# Minibinder variants against a bacterial DUF433 protein

An aspartate on one helix of the target, a bacterial DUF433 domain-containing protein, sets a negative charge directly beside a nonpolar patch. A helical minibinder of 79 residues lies across both. The structures and outcomes on this page come from a computational model, so they are plausible predictions that no experiment has checked.

Target sequence: MPDRIKKFIEQDPQIKNGMPIITGTRVTVAEIIDYLEEEKFIDKVIKDLKMAGVIIGREEILAALEFAKLRASDEAPTSKKTK

Starting binder sequence: SKKELVLRKSLELLLKNPQFTKILKYLIRKEGEPGGEEGAAVEEVEEELESMSEEELKELRKQYRKDKKEFSEIIDILQ

Folding the sequences together gives this model.
């Protein structure tokens, strides 16, 4: 596991139903992707989270992206029910 | 560097693709347990997938595979 992920990403069953989060926050990896989809990239995301009271930096965002690379399947889900 | 700038632009464009990010987020959210706002988002995607024809699903999987490969390659280089 990359060192950045170990340092900045955690999963705790008591936080956000165990979804991967940025350590020390309640911000999920999926929420980081939401921000990147909406905003002008890393600097804007950092600024907007700071205005919402969440202090994260560039390394945490990169950790979230690395987590997505490693843990999201290379194959899209099939239909919910395969017979 | 100029290479890094090109890769950042490619990543930015890829992450603005809502079909790719929807599936990417879905797969990441499945790491957790059902429930909450994140669990509701998972259920919405599952309902959408259930409503798609086999042809639509085939195209979605084909496109996601291409996008995820590009994503992974960009992240590998940017590390």
């Amino acid at each position: 596991m990359p060192d950045r992920i170990k340092k900045f990403i955690e999963q705790d069953p008591q936080i956000k139903n165990g979804m991967p989060i940025i350590t020390g926050t309640r911000v999920t990896v999926a929420e980081i992707i939401d921000y990147l989809e909406e905003e002008k990239f890393i600097d804007k995301v950092i600024k907007d989270l700071k205005m919402a009271g969440v202090i994260i930096g560039r390394e945490e965002i990169l950790a979230a992206l690395e987590f997505a690379k490693l843990r999201a399947s290379d194959e899209a889900p099939t239909s919910k029910k395969t017979k | 560097s100029k290479k890094e700038l090109v890769l950042r632009k490619s990543l930015e464009l890829l992450l603005k693709n809502p079909q790719f990010t929807k599936i990417l987020k879905y797969l990441i959210r499945k790491e957790g347990e059902p429930g909450g706002e994140e669990g509701a988002a998972v259920e919405e995607v599952e309902e959408e997938l259930e409503s798609m024809s086999e042809e639509e699903l085939k195209e979605l999987r084909k496109q996601y595979r291409k996008d995820k490969k590009e994503f992974s390659e960009i992240i590998d280089i940017l590390q």

That aspartate is Asp34, which pairs with Lys25 and Arg29 on binder helix 2. The same binder helix covers target Ile33 and Ala68, while helix 4 follows the target from Leu65 into the loop around Asp74. Helix 1 lies near target Phe41. Each variant makes one substitution in the running best and is compared with it.

## Variant 1: G35E

G35E, in the binder loop after helix 2, makes the modelled interaction stronger. Glycine offers target Asn17 only a backbone hydrogen bond, whereas glutamate both hydrogen-bonds to it and rests against it. Neighbouring binder Pro34 also settles onto target Met19, so the gain plausibly comes from a closer fit between the loops. This variant becomes the running best.

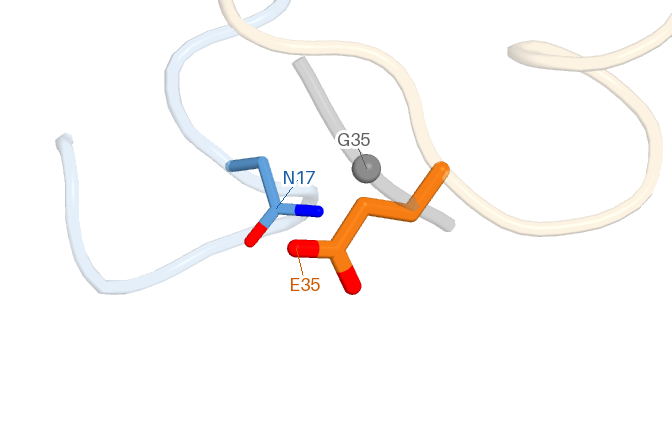
G35E beside target Asn17, with the old side chain in gray, the new one in orange and target residues in blue. In every panel, a dashed line is a polar contact in that particular model; the discussion ignores those that don't recur across predictions.

## Variant 2: L24F

With L24F in helix 2, the modelled interaction gets weaker. Leucine sits against target Ile33 and Ala68; phenylalanine keeps both and reaches Ala72. However, binder Lys25 loses touch with target Ala30, and binder Ile28 with target Pro20. The ring may be too bulky for the rest of the helix to lie flat. Leu24 stays.

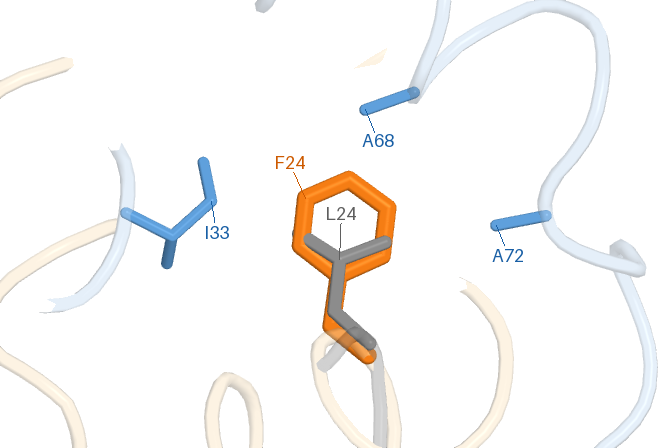
L24F with target Ile33, Ala68 and Ala72.

## Variant 3: Y64N

The helix 4 substitution Y64N weakens the modelled interaction. Tyrosine hydrogen-bonds to the backbone of target Ser73 and lies along Asp74, Glu75 and Ala76. The much shorter asparagine only grazes target Pro77, and the binder shifts position. Tyrosine probably suits this loop because it combines a broad ring with a polar tip, and it is retained.

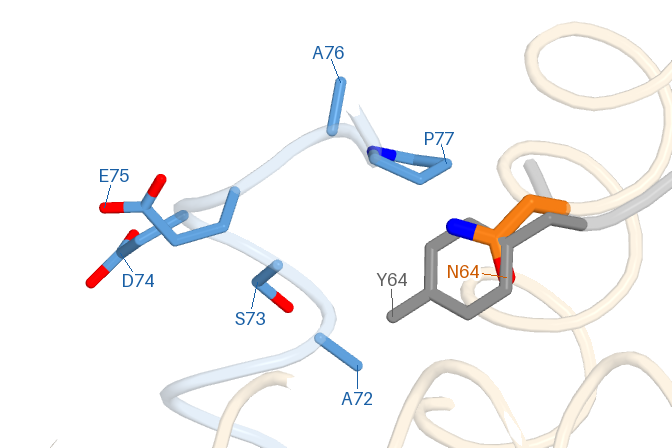
Y64N with the target stretch from Ala72 to Pro77.

## Variant 4: L11M

L11M in helix 1 gives a stronger modelled interaction. In the running best, leucine just brushes target Leu65. Methionine instead lodges among target Leu36, Glu39, Lys40, Phe41 and Ile42, and binder Lys3 gains a salt bridge to target Glu59. A longer, unbranched side chain seems to fit this corner more readily. The new running best carries both G35E and L11M.

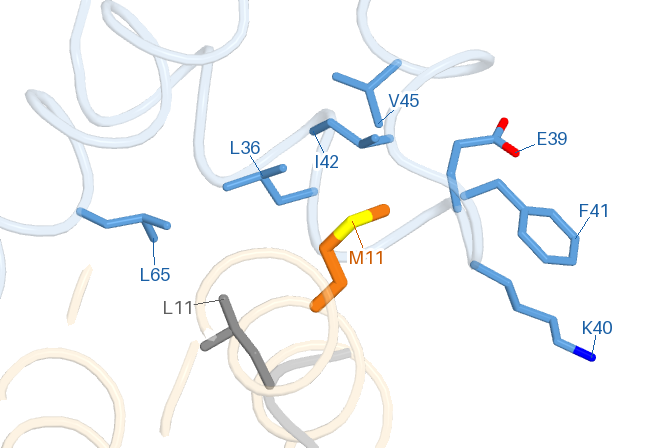
L11M with target Leu36, Glu39 through Ile42, Val45 and Leu65.

## Variant 5: D76Q

After D76Q, near the end of helix 4, the modelled interaction is essentially unchanged. Aspartate forms a salt bridge with target Lys69, while glutamine finds no lasting partner. The bridge appears to contribute little, as is common where water competes for charged groups. The substitution is not carried forward.

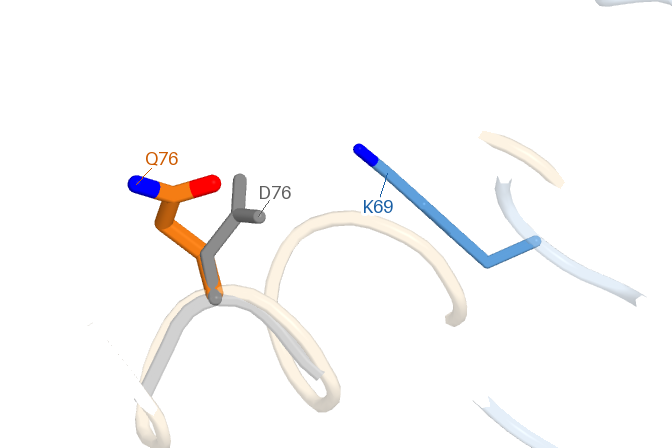
D76Q with target Lys69.

## Variant 6: L24G

L24G in helix 2 makes the modelled interaction much weaker. Glycine removes the side chain that covers target Ile33 and Ala68, and the binder can no longer be placed reliably, so there are no new contacts to read. Lost nonpolar packing and glycine's tendency to loosen helices could both contribute. The running best keeps leucine.

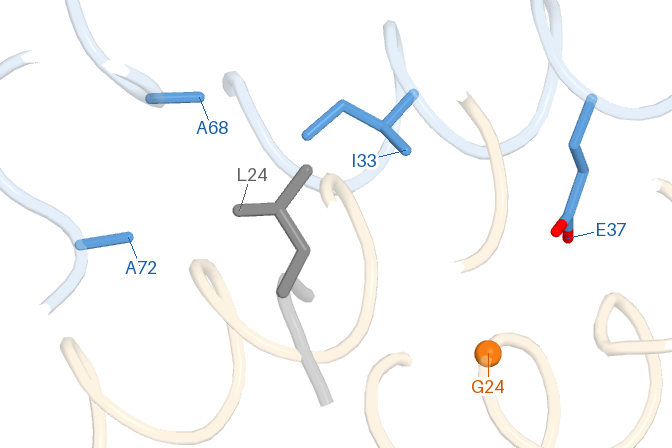
L24G laid onto the earlier design's pose, with target Ile33, Glu37, Ala68 and Ala72.

## Variant 7: S72M

S72M in helix 4 leaves the modelled interaction about where it was. Serine touches target Lys69, and methionine extends that contact to Ser73. Elsewhere some contacts form and others break, including that of binder Tyr26 with target Pro77. The extra reach brings no evident net benefit, and Ser72 remains.

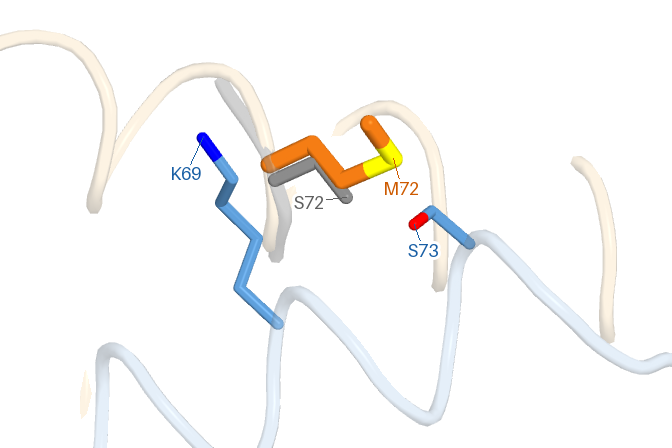
S72M with target Lys69 and Ser73.

## Variant 8: L24I

With L24I in helix 2, the modelled interaction holds steady. Isoleucine meets target Ile33 and Ala68 more lightly than leucine does, and skims Ala72. Taken with phenylalanine and glycine, this suggests that a medium-sized nonpolar side chain matters more here than its exact branching. The running best is unchanged.

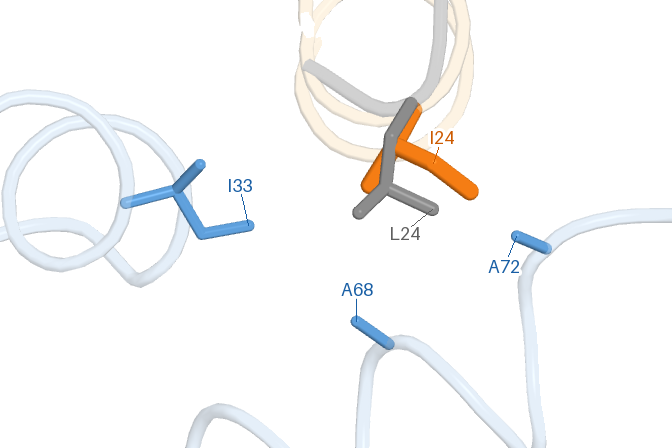
L24I with target Ile33, Ala68 and Ala72.

## Variant 9: E31K

The charge reversal E31K, at the end of binder helix 2, has little effect on the modelled interaction. Glutamate lies against target Pro20, Phe67 and Arg71 and forms a salt bridge with the arginine. Lysine puts a like charge near Arg71, but still touches it and Pro20, and adds packing and a backbone hydrogen bond with target Gln11. These gains may offset the lost bridge. The binder keeps Glu31.

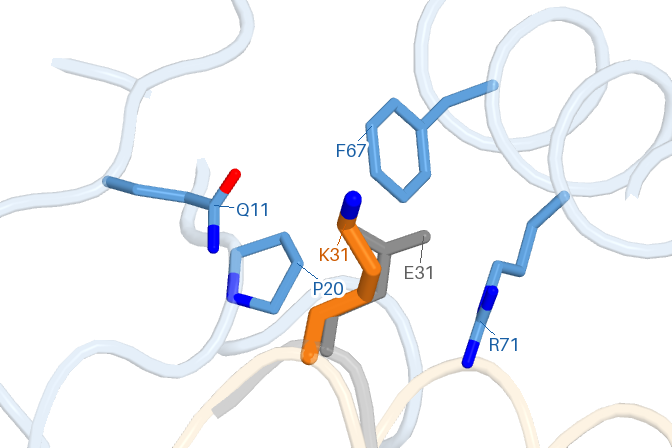
Binder E31K with target Gln11, Pro20, Phe67 and Arg71.

## Variant 10: F71M

F71M in helix 4 yields a modelled interaction of similar strength. Methionine covers the same target residues as phenylalanine: Leu65, Ala68 and Lys69. An aromatic ring therefore seems unnecessary when another large nonpolar side chain fills the space. Phe71 stays in the running best.

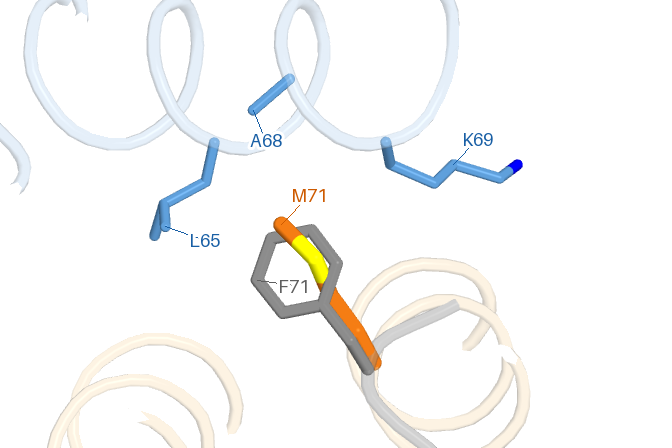
F71M with target Leu65, Ala68 and Lys69.

## Variant 11: E33K

E33K, in the loop after helix 2, makes the modelled interaction neither stronger nor weaker. Glutamate and lysine form the same backbone hydrogen bonds with target Asn17. The position works through its main chain, which probably explains why it tolerates either charge. The substitution is not kept.

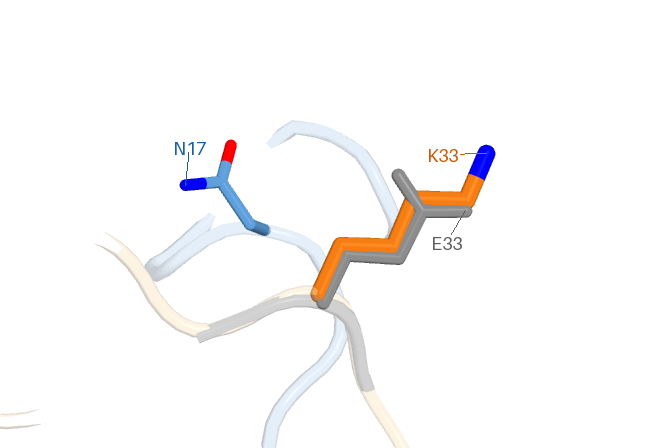
E33K with target Asn17.

## Variant 12: F71S

With F71S in helix 4, the modelled interaction gets far weaker. Serine makes no persistent contact where phenylalanine covers target Leu65, Ala68 and Lys69, and binder Met11 also loses target Lys40 and Phe41. Since methionine is tolerated at position 71, the likely cause is the loss of nonpolar bulk. Phenylalanine is retained.

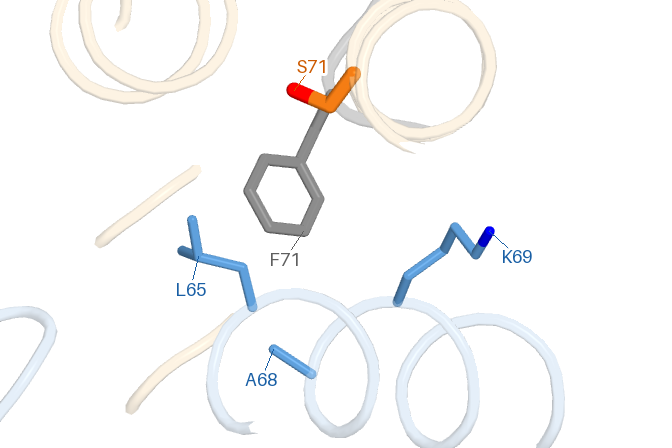
F71S with target Leu65, Ala68 and Lys69.

## Variant 13: M11Q

M11Q in helix 1 leaves the modelled interaction much the same. Of methionine's partners, glutamine still rests against target Leu36 and Lys40, and it adds hydrogen bonds to the backbone of Leu36 and Glu39. These may compensate for reduced packing. Both side chains reach farther than leucine, suggesting that length and flexibility count for more than polarity. Met11 is carried forward.

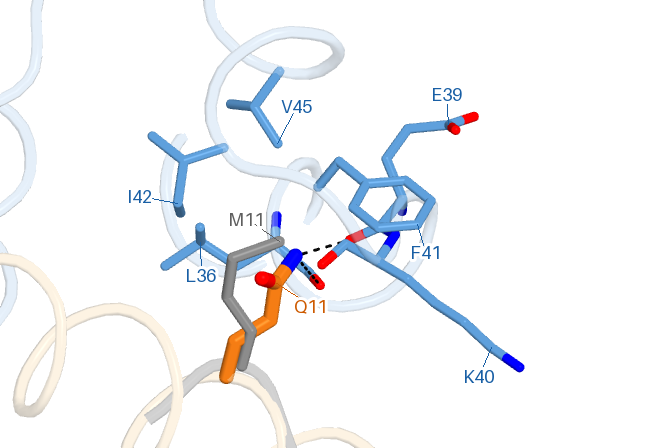
M11Q with target Leu36, Glu39 through Ile42 and Val45.

## Variant 14: K25E

Reversing a helix 2 charge with K25E greatly weakens the modelled interaction. Lysine lies across target Ala30 and Ile33 and forms salt bridges with Asp34 and Glu37. The variant has no dependable placement on the target, but repulsion between glutamate and this acidic patch is a reasonable explanation. Lys25 stays.

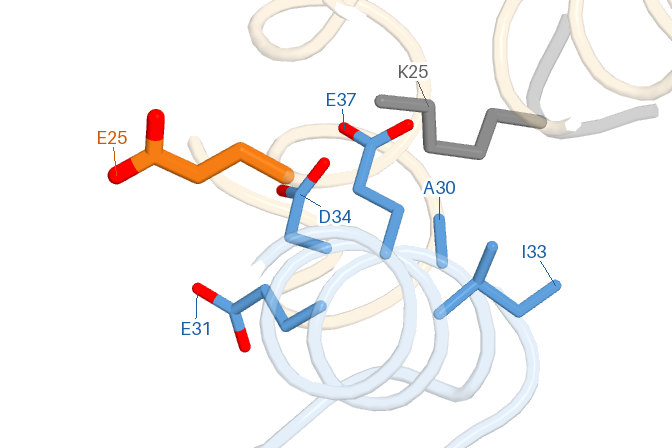
K25E laid onto the earlier design's pose, with target Ala30, Glu31, Ile33, Asp34 and Glu37.

## Variant 15: L24E

L24E in helix 2 leaves the modelled interaction far weaker. Leucine's partners, target Ile33 and Ala68, are nonpolar, and with glutamate the arrangement of the complex becomes uncertain. Burying a charge against those residues would mean shedding water with no countercharge in return, which probably accounts for the result. Leucine remains in place.

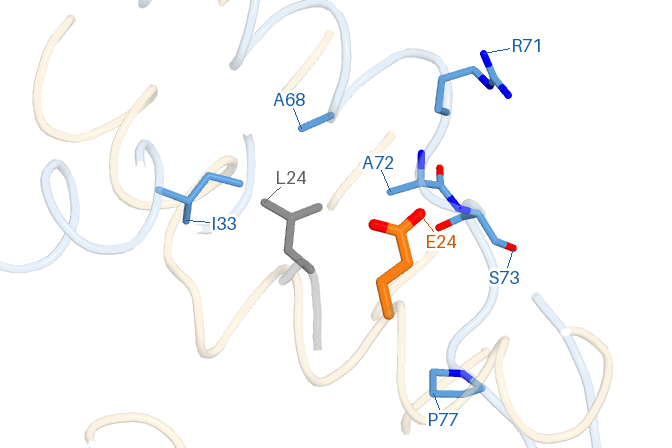
L24E laid onto the earlier design's pose, with target Ile33, Ala68, Arg71, Ala72, Ser73 and Pro77.

## Variant 16: V6M

After V6M in helix 1, the modelled interaction is weaker. Valine touches target Leu62, whereas methionine, despite its length, holds no stable contact. The compact side chain may simply fit better at this spot, although the contacts do not show why methionine misses it. The running best keeps Val6.

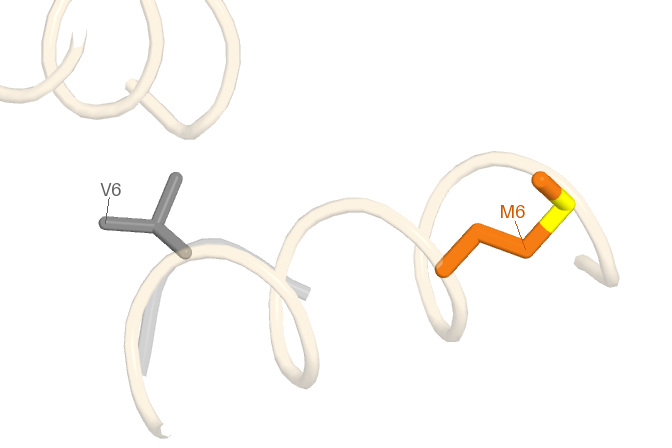
V6M with the old binder laid onto the new pose and no target residue near enough to draw.

## Variant 17: E38K

E38K in helix 3 makes the modelled interaction much weaker. Glutamate rests on target Met19 and hydrogen-bonds to Thr28, though it lies near the like charge of target Glu31. Lysine could in principle pair with that charge, yet it settles on no target residue. Binder Glu33 and Pro34 also lose their hold on target Asn17 and Met19, suggesting that Glu38 helps position the preceding loop. Glutamate is retained.

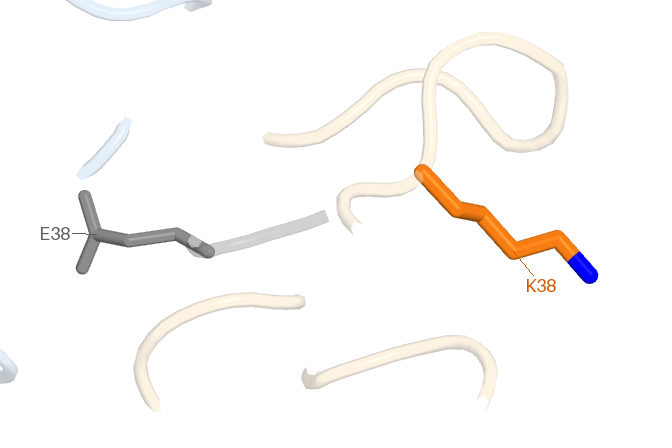
E38K with the old binder laid onto the new pose and no target residue within drawing range.

## Variant 18: K25H

With K25H in helix 2, the modelled interaction weakens sharply. Histidine still touches target Ala30 and Ile33, and hydrogen-bonds to Asp34 and the Ala30 backbone. Lysine's salt bridges to Asp34 and Glu37 are gone, however, as is the one from binder Lys3 to target Glu59. Histidine is shorter and mostly neutral, so this result and K25E both point to a need for a positive charge on a long side chain. Lys25 stays.

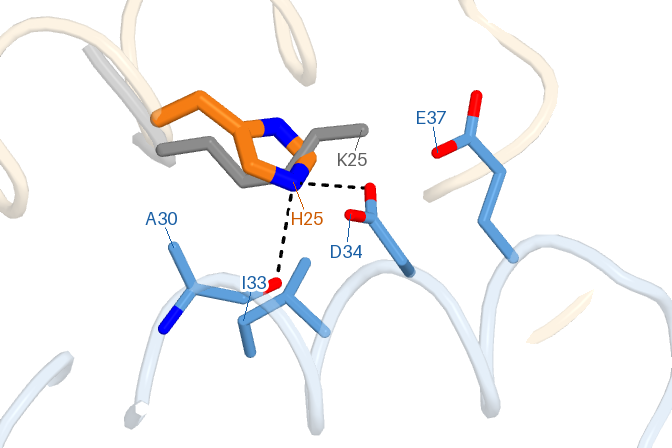
K25H with target Ala30, Ile33, Asp34 and Glu37.

## The overall best design

Variant 4, which combines G35E and L11M, is the overall best. Its modelled interaction is much stronger than that of the starting binder, and its interface is predicted with confidence.

Final binder sequence: SKKELVLRKSMELLLKNPQFTKILKYLIRKEGEPEGEEGAAVEEVEEELESMSEEELKELRKQYRKDKKEFSEIIDILQ

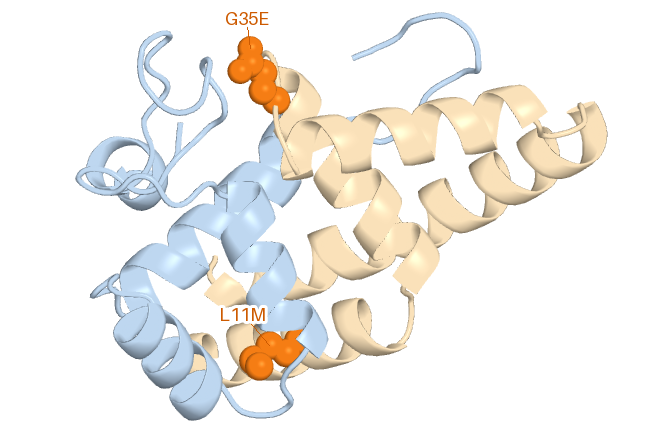
The whole final complex, with the target in pale blue, the binder in pale orange and the side chains that differ from the start as orange spheres.

## What this target wants from a binder

The predictions favor a well-fitted nonpolar centre with a positive charge beside it. Binder position 24 suits leucine or isoleucine against target Ile33 and Ala68, and position 71 suits phenylalanine or methionine over target Leu65, Ala68 and Lys69. At position 25, lysine is preferred for reaching target Asp34 and Glu37.

Around that centre, they favor binder Tyr64 along the target's Ser73 to Ala76 loop, Glu38 at target Met19 and Thr28, and Glu35 at target Asn17. On helix 1, position 11 does best with a long, flexible methionine or glutamine beside target Leu36 and Lys40, and position 6 with valine at target Leu62. Binder positions 31, 33, 72 and 76 each tolerate the one substitution tried, so a salt bridge in the structure does not by itself mark an important residue.

The changes to avoid most, according to the predictions, are glycine or glutamate at 24, serine at 71, loss of the positive charge at 25 and charge reversal at 38. Phenylalanine at 24, asparagine at 64 and methionine at 6 carry smaller but clear predicted costs.